# Editing an antibody Fv against a bacterial helix-turn-helix protein

A tryptophan on one helix is the most distinctive residue of this site on a bacterial helix-turn-helix domain-containing protein. The binder was an antibody Fv. All structures here were modelled, and every verdict on binding is a prediction from those models rather than a measurement.

Target: MQHRNVLAPRLLSQQEAAAYLGISYWTLRDLTFRGEVPHVKIGRRILVDRLDLDAYLDRAKIHHGP

Starting Fv: VH: QVQLVESGGGVVQPGRSLRLSCASSGFTVSDYDIHWVRQPPGKGLEWVAFIVSVHGNKYYSDSVKGRFTISRDNSKNTVYLQMNSLRAEDTALYYCARLDFDEDGIPYLAYWGQGTLVTVSS VL: EIVLTQSPSSLSASVQDRVTITCRASQVIDSFLAWFQQKPGKAPKLLIYAADTLQSGVPSRFRGSGSGTDFTLTISSLQPEDFATYYCQQAYISRFTFGGGTKVDIK

The two are predicted to dock like this:
């Protein structure tokens, strides 16, 4: 069997990245502008690395104490 | 054919309230970000507020935050701007506009209404 | 807040002149810049979006250029219908802003 190394795209559009976080496009834009979520530029497209979204989520989690 | 028509402008005293309407046709209003932009007589354009497609998140300029409320009624295909505690500096022609995105995800205000005049004077 | 500084604030020109208007952003905005034309008593009309993309129906004498912080609108051969006020506008973040405008008058 030919095993494909096909994973979900790592670089997401800003619309896709916002959907991944469950927030609006503009909330994502604001996070990127504040430097809380890194971005990648390829040509005119601003893309977001899914791993950076996961890292953002890890930092943003709120854990109430015992 | 895409069309936006503002209404509800008028002359009011400072401290009073006024509600503007942006009636939309040729598209479903909840599918797009809808903006209010104002222009005081003889002056430049100033962005006021917008409501985001589908989710309905709302953004306001600092000059109106806490006094103005944008809302959407999908059944009437209409966006509203409730303006409370009006001040003389709110006197302006108020436009609504539809935001579109290009294929690279870059936004732009493609369609505008004709504007409705709000005059705040004692 | 992203401030857009347009220059000049006004200019006088003759029909067939080449006109150049600049817009400078206080921060990098990539290509998230639009240009509008406005005539008295009329709504703003979109000319250019994404810094350099001509809106459908806009004459090819209008050209946008630049990226990052420095942007230019050029009218290669000014026509009588081009006497108007021009605004740049950024949509890089949720807090939209406009430049102060450039009035182009007939000489």
């Amino acid at each position: 069997m030919q095993h494909r190394n096909v994973l979900a795209p790592r670089l997401l559009s800003q619309q896709e990245a916002a959907a991944y976080l469950g927030i609006s496009y503009w909330t994502l834009r604001d996070l990127t502008f504040r430097g809380e979520v890194p971005h990648v530029k390829i040509g005119r497209r601003i893309l977001v690395d899914r791993l950076d979204l996961d890292a953002y989520l890890d930092r943003a989690k709120i854990h109430h104490g015992p | 054919q895409v069309q936006l028509v503002e209404s509800g402008g008028g002359v009011v005293q400072p401290g009073r309230s006024l509600r503007l309407s942006c009636a939309s046709s040729g598209f479903t209003v909840s599918d797009y970000d809808i903006h209010w932009v104002r222009q005081p007589p003889g002056k430049g354009l100033e962005w006021v507020a917008f409501i985001v497609s589908v989710h309905g998140n709302k953004y306001y300029s600092d000059s109106v935050k806490g006094r103005f409320t944008i809302s959407r009624d999908n059944s009437k295909n209409t966006v509203y701007l409730q303006m409370n505690s009006l001040r003389a500096e709110d006197t302006a022609l108020y436009y609504c506009a539809r935001l579109d995105f290009d294929e690279d995800g870059i936004p732009y205000l493609a369609y505008w209404g004709q504007g409705t005049l709000v005059t705040v004077s004692s | 807040e992203i401030v857009l500084t347009q220059s000049p604030s006004s200019l006088s020109a003759s029909v067939q002149d080449r006109v150049t208007i600049t817009c400078r952003a206080s921060q990098v905005i990539d290509s998230f810049l639009a240009w509008f034309q406005q005539k008295p008593g009329k709504a703003p009309k979109l000319l250019i979006y994404a810094a350099d993309t001509l809106q459908s129906g806009v004459p090819s004498r209008f050209r946008g250029s630049g990226s990052g912080t420095d942007f230019t609108l050029t009218i290669s051969s000014l026509q009588p219908e081009d006497f108007a006020t021009y605004y740049c506008q950024q949509a890089y973040i949720s807090r939209f802003t406009f430049g102060g405008g450039t009035k182009v008058d007939i000489k």

Binder residues are marked HC (heavy chain) or LC (light chain), and unmarked residues belong to the target. Numbering is sequential along each chain. Each variant was built on, and compared with, the best design so far.

## Variant 1: HC P107->V and LC S94->T

HC P107 in CDR-H3 and LC S94 in CDR-L3 both lay against the tryptophan, W26, and the serine also hydrogen-bonded to target D30. With these edits, binding was predicted to weaken, so neither was kept. The valine reached Y25 as well as W26, but the threonine lost the bonds to D30. Its extra methyl may have fitted poorly, though either edit could be responsible.

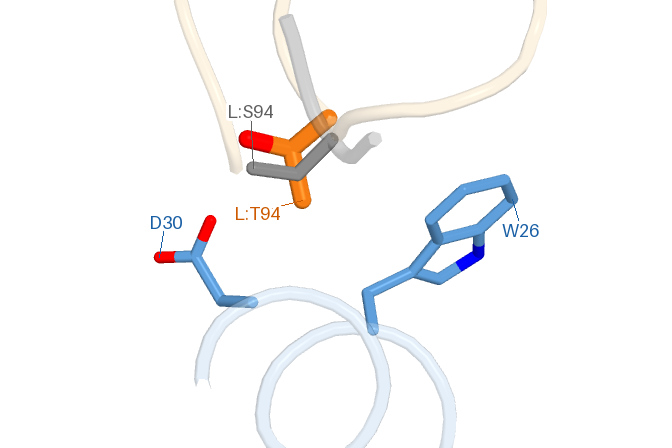
LC S94->T beside W26 and D30, with the old side chain gray, the new one orange and target residues blue. Each close-up shows one of several predicted models, with close polar atoms joined by dashes; the discussion ignores those that don't recur across predictions.

## Variant 2: LC T53->I

LC T53 in CDR-L2 only grazed R44. Modelled binding with isoleucine held, and the edit was dropped. The contact stayed marginal, so the extra hydrophobic bulk apparently had little to grip.

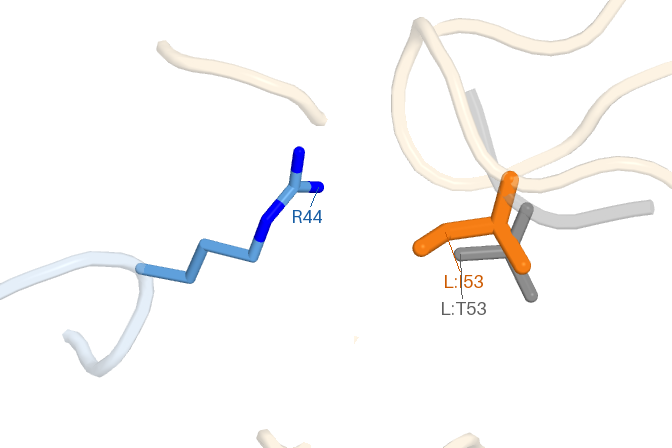
LC T53->I near R44.

## Variant 3: HC V52->T and HC D100->N

HC V52 in CDR-H2 rested against W26, while HC D100 in CDR-H3 had no lasting target contact. Predicted affinity turned out higher, making this the best design so far. The threonine only brushed W26 and the asparagine stayed clear of the target, but HC N57 now met S24 and HC I106 met R44. The benefit may have been indirect, through loop shape.

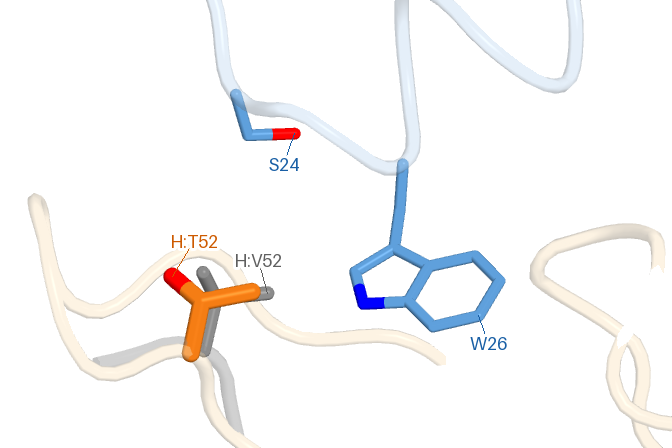
HC V52->T near S24 and W26.

## Variant 4: HC D33->E and HC F101->L

HC D33 in CDR-H1 hydrogen-bonded to W26, and HC F101 in CDR-H3 leaned on Y25. Once these edits were introduced, modelled binding weakened, and they were discarded. Glutamate kept the bond, whereas leucine left Y25 and merely grazed Q15. Lost aromatic packing is a plausible cause, though it was not isolated.

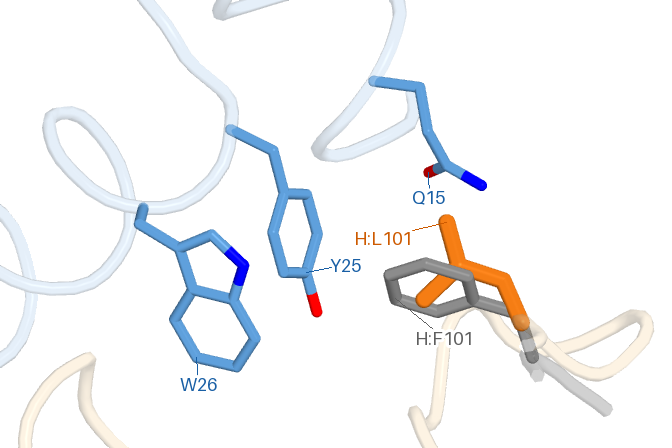
HC F101->L near Q15, Y25 and W26.

## Variant 5: HC L99->F, LC F32->L and LC T53->F

HC L99 in CDR-H3 contacted W26, LC F32 in CDR-L1 contacted I46, and LC T53 skimmed R44. Predicted binding worsened sharply, and the set was dropped. Each replacement touched the same partner as before, but CDR-H3 lost contacts with R44 and R45. The changes in size may have shifted that loop.

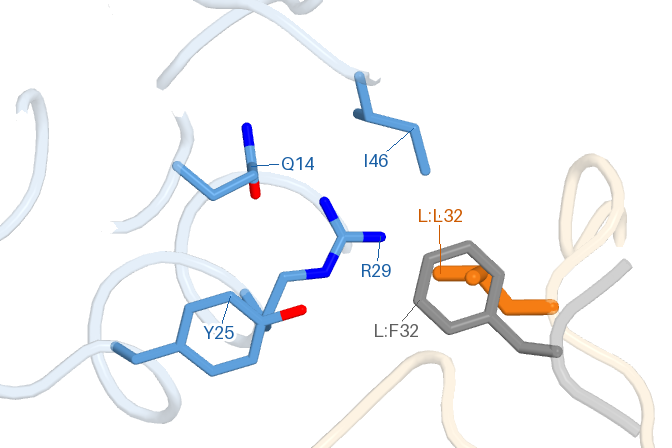
LC F32->L among Q14, Y25, R29 and I46.

## Variant 6: HC N57->D, HC Y59->N and HC I106->W

In CDR-H2, HC N57 touched S24, while HC Y59 lay against W26 and hydrogen-bonded to S24 and T27. HC I106 in CDR-H3 touched R44. Computed affinity came out lower, so nothing carried forward. The aspartate bonded to S24 and the new tryptophan spread across K41, R44 and I46, but HC N59 lost the target. That loss, along with broken CDR-H3 bonds to Y25 and R45, probably outweighed the gains.

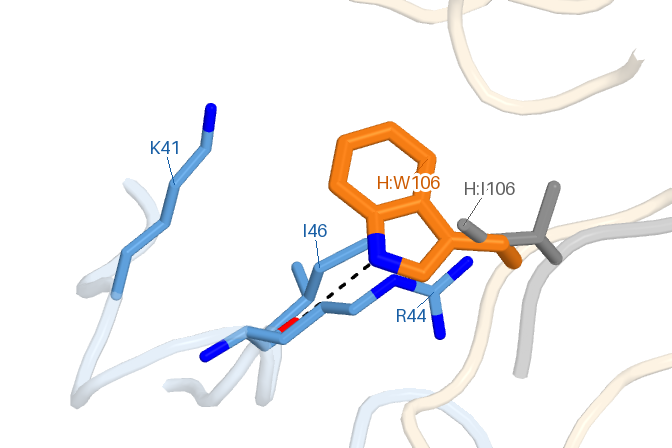
HC I106->W beside K41, R44 and I46.

## Variant 7: LC I93->Y

LC I93 in CDR-L3 sat against F33. With tyrosine there, binding was predicted to improve, and this became the best design so far. The ring contacted both F33 and R29, likely because a broad aromatic face suits phenylalanine and arginine alike. Elsewhere, HC F101 reached W26 and LC D30 reached H39, although HC Y59 lost hydrogen bonds.

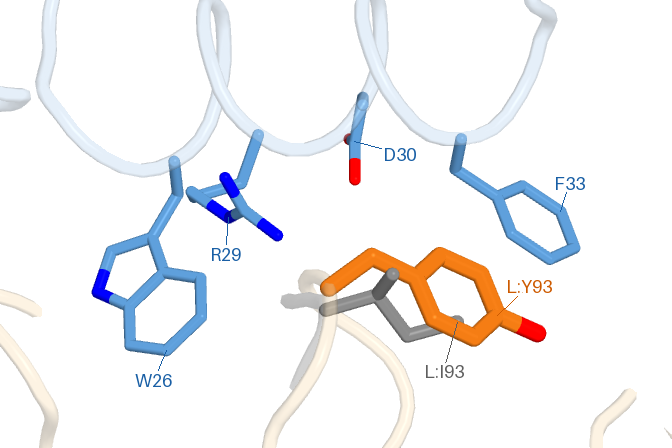
LC I93->Y among W26, R29, D30 and F33.

## Variant 8: HC D102->N and LC Y92->H

HC D102 in CDR-H3 brushed R44. LC Y92 in CDR-L3 touched F33 and made a backbone hydrogen bond to R29. Modelled binding worsened, and both edits were set aside. Histidine added bonding to R29 but gave up F33, and asparagine lost touch with R44. Either the smaller ring or the missing negative charge could explain the drop.

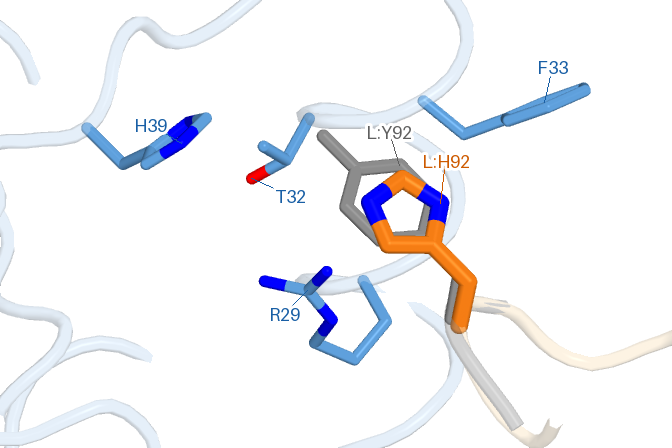
LC Y92->H near R29, T32, F33 and H39.

## Variant 9: LC F96->R

LC F96 in CDR-L3 bordered W26. Predicted affinity was lower with arginine, so phenylalanine stayed. Arginine still touched W26, but HC F101 no longer did, and HC G105 lost its backbone bond to Y25. A flexible, charged side chain probably lined this largely hydrophobic pocket less well.

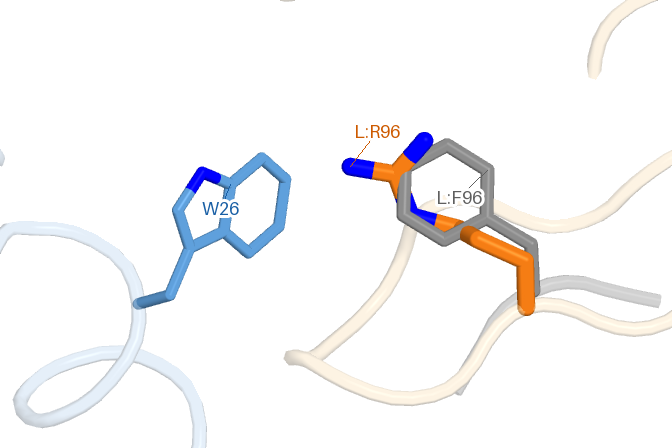
LC F96->R beside W26.

## Variant 10: LC S94->G

LC S94 touched W26 and bonded to target D30 through both backbone and side chain. When glycine was introduced, predicted binding weakened greatly, and the edit was rejected. Only the backbone bond survived. Since threonine had also lost bonding to D30, the position seems to need a small, precisely placed hydroxyl.

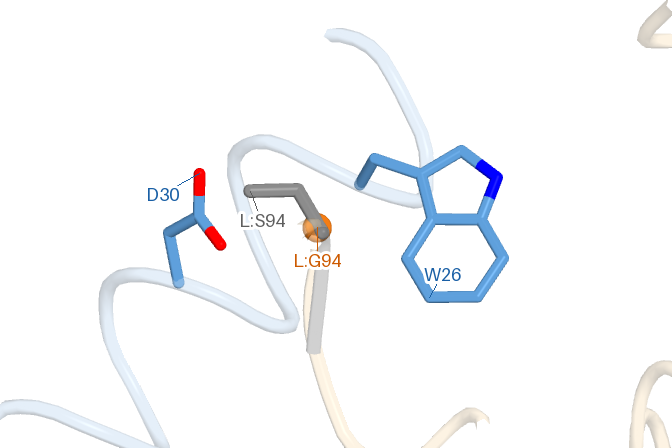
LC S94->G beside W26 and D30.

## Variant 11: HC S53->E

HC S53 in CDR-H2 had no regular contact with the target. Computed binding with glutamate stayed about level, and serine was retained. Glutamate found no partner either, which probably explains the indifference.

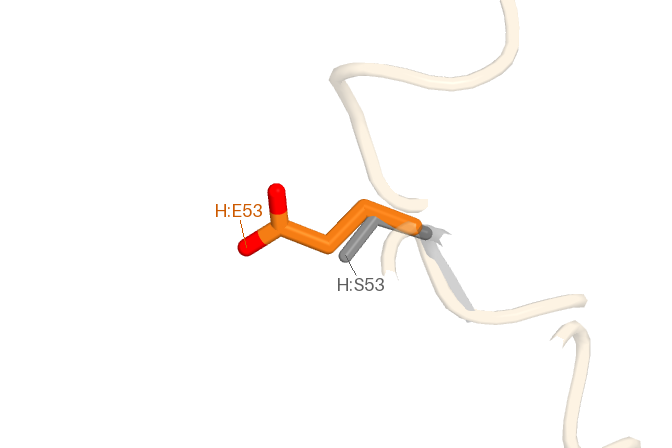
HC S53->E, with no target residue close enough to be drawn.

## Variant 12: HC P107->W and LC Y93->V

HC P107 touched W26, and LC Y93 spanned R29 and F33. Modelled affinity turned out far lower, and neither edit was kept. Valine held F33 but lost R29. The new tryptophan reached Y25 and W26, yet the HC G105 bond to Y25 disappeared, as in variant 1. Proline may help shape CDR-H3, though it was never replaced alone.

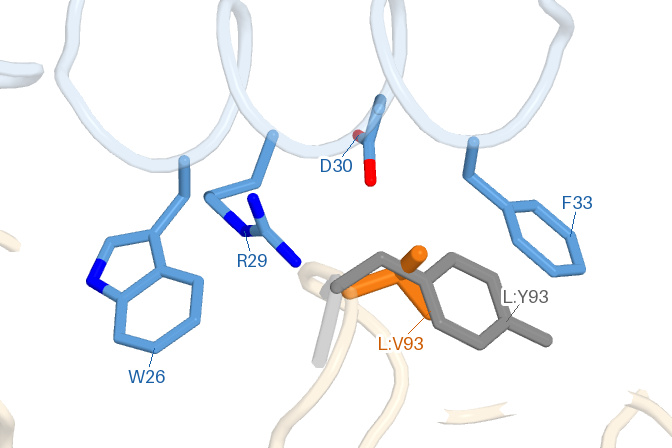
LC Y93->V among W26, R29, D30 and F33.

## Variant 13: HC Y59->D and LC D52->Y

HC Y59 flanked W26, and LC D52 in CDR-L2 formed a salt bridge with R44. With this pair introduced, binding was expected to weaken, so it was dropped. HC D59 lost the target, while LC Y52 touched and hydrogen-bonded to R44. Less cover for W26 and the loss of a charge pair could both have contributed.

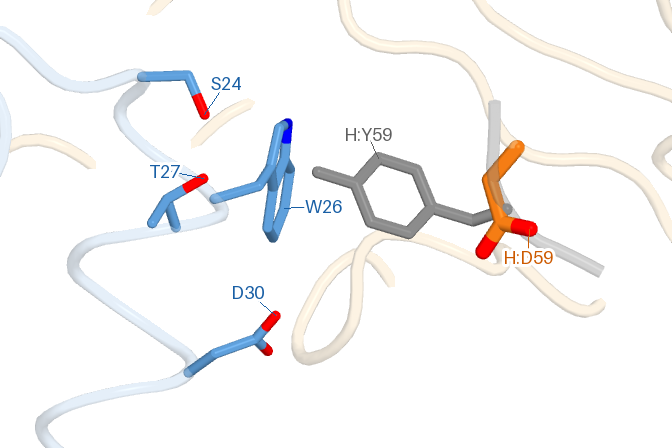
HC Y59->D near S24, W26, T27 and D30.

## Variant 14: LC D30->N and LC D52->L

LC D30 in CDR-L1 hydrogen-bonded to H39 and touched I46, while LC D52 paired with R44. Predicted binding worsened, and both aspartates stayed. Asparagine kept only I46, and leucine made no lasting contact. Removing negative charge probably suited this basic patch poorly.

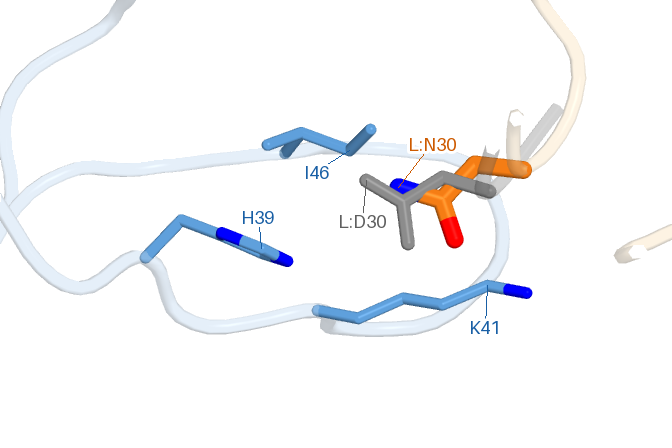
LC D30->N near H39, K41 and I46.

## Variant 15: HC F50->V and LC Y92->V

HC F50 in CDR-H2 pressed against W26, and LC Y92 engaged R29 and F33. Computed affinity fell steeply, and the pair was discarded. LC V92 kept both partners, but HC V50 no longer reached W26, and HC F101 lost it too. An opened pocket is a likely cause, although the light-chain edit may share the blame.

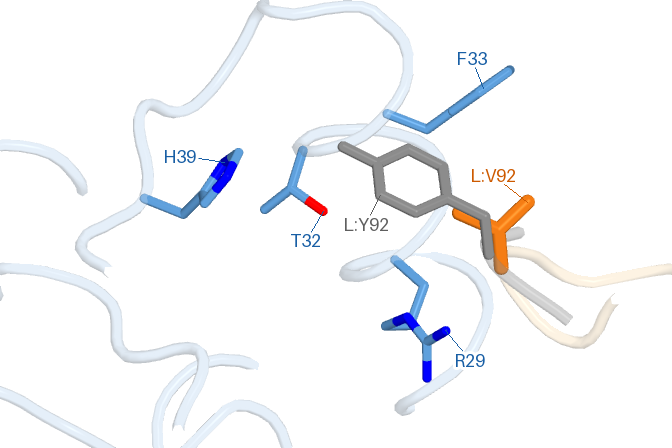
LC Y92->V near R29, T32, F33 and H39.

## Variant 16: HC N57->D, HC G105->D and LC S31->I

HC N57 grazed S24, HC G105 in CDR-H3 made a backbone bond to Y25, and LC S31 in CDR-L1 skimmed I46. With these edits, modelled binding improved, giving a new best design so far. HC D105 kept the Y25 bond and added bonds to the backbone of Q14 and Q15, plausibly because a carboxylate suits exposed backbone NH groups. HC D57 bonded to S24, and LC I31 settled against R44. No edit can take sole credit, and HC N57->D had also been part of the weaker-predicted variant 6.

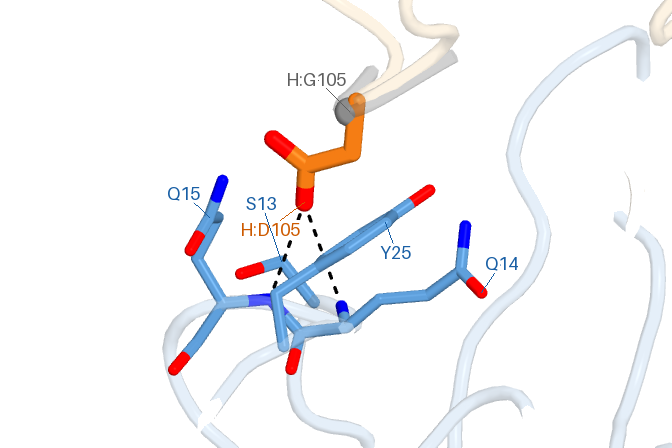
HC G105->D beside S13, Q14, Q15 and Y25.

## Variant 17: HC D33->Y and HC L99->T

HC D33 hydrogen-bonded to W26, and HC L99 nestled against it. Predicted binding worsened, so both were retained. Tyrosine touched Y25 and W26 without making the bond, and threonine fell out of contact. The added ring apparently could not make up for those losses.

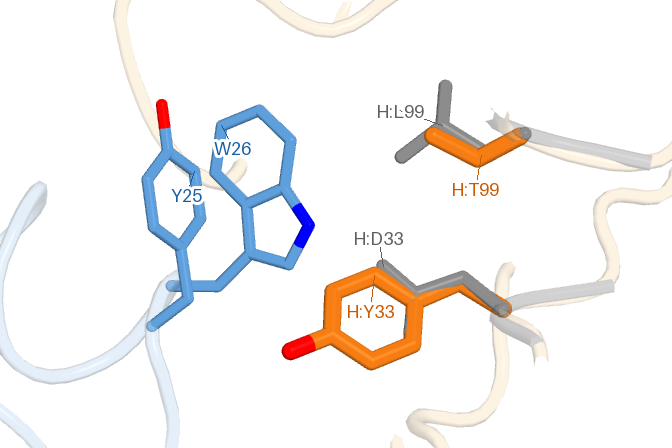
HC D33->Y and HC L99->T near Y25 and W26.

## Variant 18: HC F50->V and HC D57->Q

HC F50 adjoined W26, and HC D57 bonded to S24. Modelled affinity ended up lower, and the edits were not kept. Glutamine bonded to both S24 and T27, but valine again failed to reach W26, making the missing ring the likelier cause.

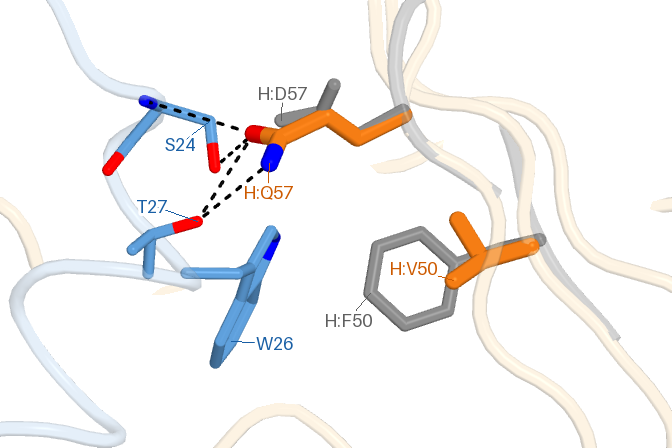
HC D57->Q and HC F50->V near S24, W26 and T27.

## The best design and what the target wants

Variant 16 was the best overall, with a confidently modelled interface and predicted binding far better than the start. It carried HC V52->T, N57->D, D100->N and G105->D, plus LC S31->I and I93->Y.

Final Fv: VH: QVQLVESGGGVVQPGRSLRLSCASSGFTVSDYDIHWVRQPPGKGLEWVAFITSVHGDKYYSDSVKGRFTISRDNSKNTVYLQMNSLRAEDTALYYCARLNFDEDDIPYLAYWGQGTLVTVSS VL: EIVLTQSPSSLSASVQDRVTITCRASQVIDIFLAWFQQKPGKAPKLLIYAADTLQSGVPSRFRGSGSGTDFTLTISSLQPEDFATYYCQQAYYSRFTFGGGTKVDIK

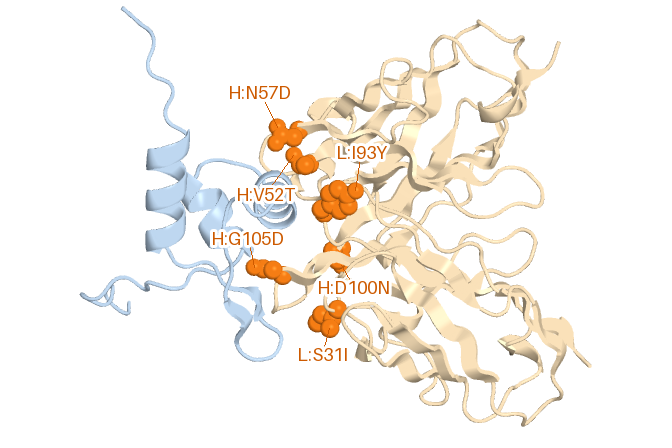
The final complex, with the target pale blue, the binder pale orange and side chains that differ from the start as orange spheres.

The predictions favor enclosing W26 with aromatic rings at HC F50, HC Y59, HC F101 and LC F96, compact hydrophobic side chains at HC L99 and HC P107, and a hydrogen bond from HC D33. Beside that pocket, they favor serine at LC 94 for target D30, and tyrosines at LC 92 and 93 for the R29 and F33 surface.

Around the edges, they favor aspartates: LC D30 for K41, LC D52 and HC D104 for R44, HC D57 for S24, and HC D105 for the Q14 and Q15 backbone. Most of these preferences rest on combined edits, so the firmest evidence is for LC Y93, S94 and F96, each tested alone.

The models argue against shrinking the rings around W26, putting arginine at LC 96, altering the LC 94 serine, or stripping acidic side chains from the light-chain loops facing the basic patch.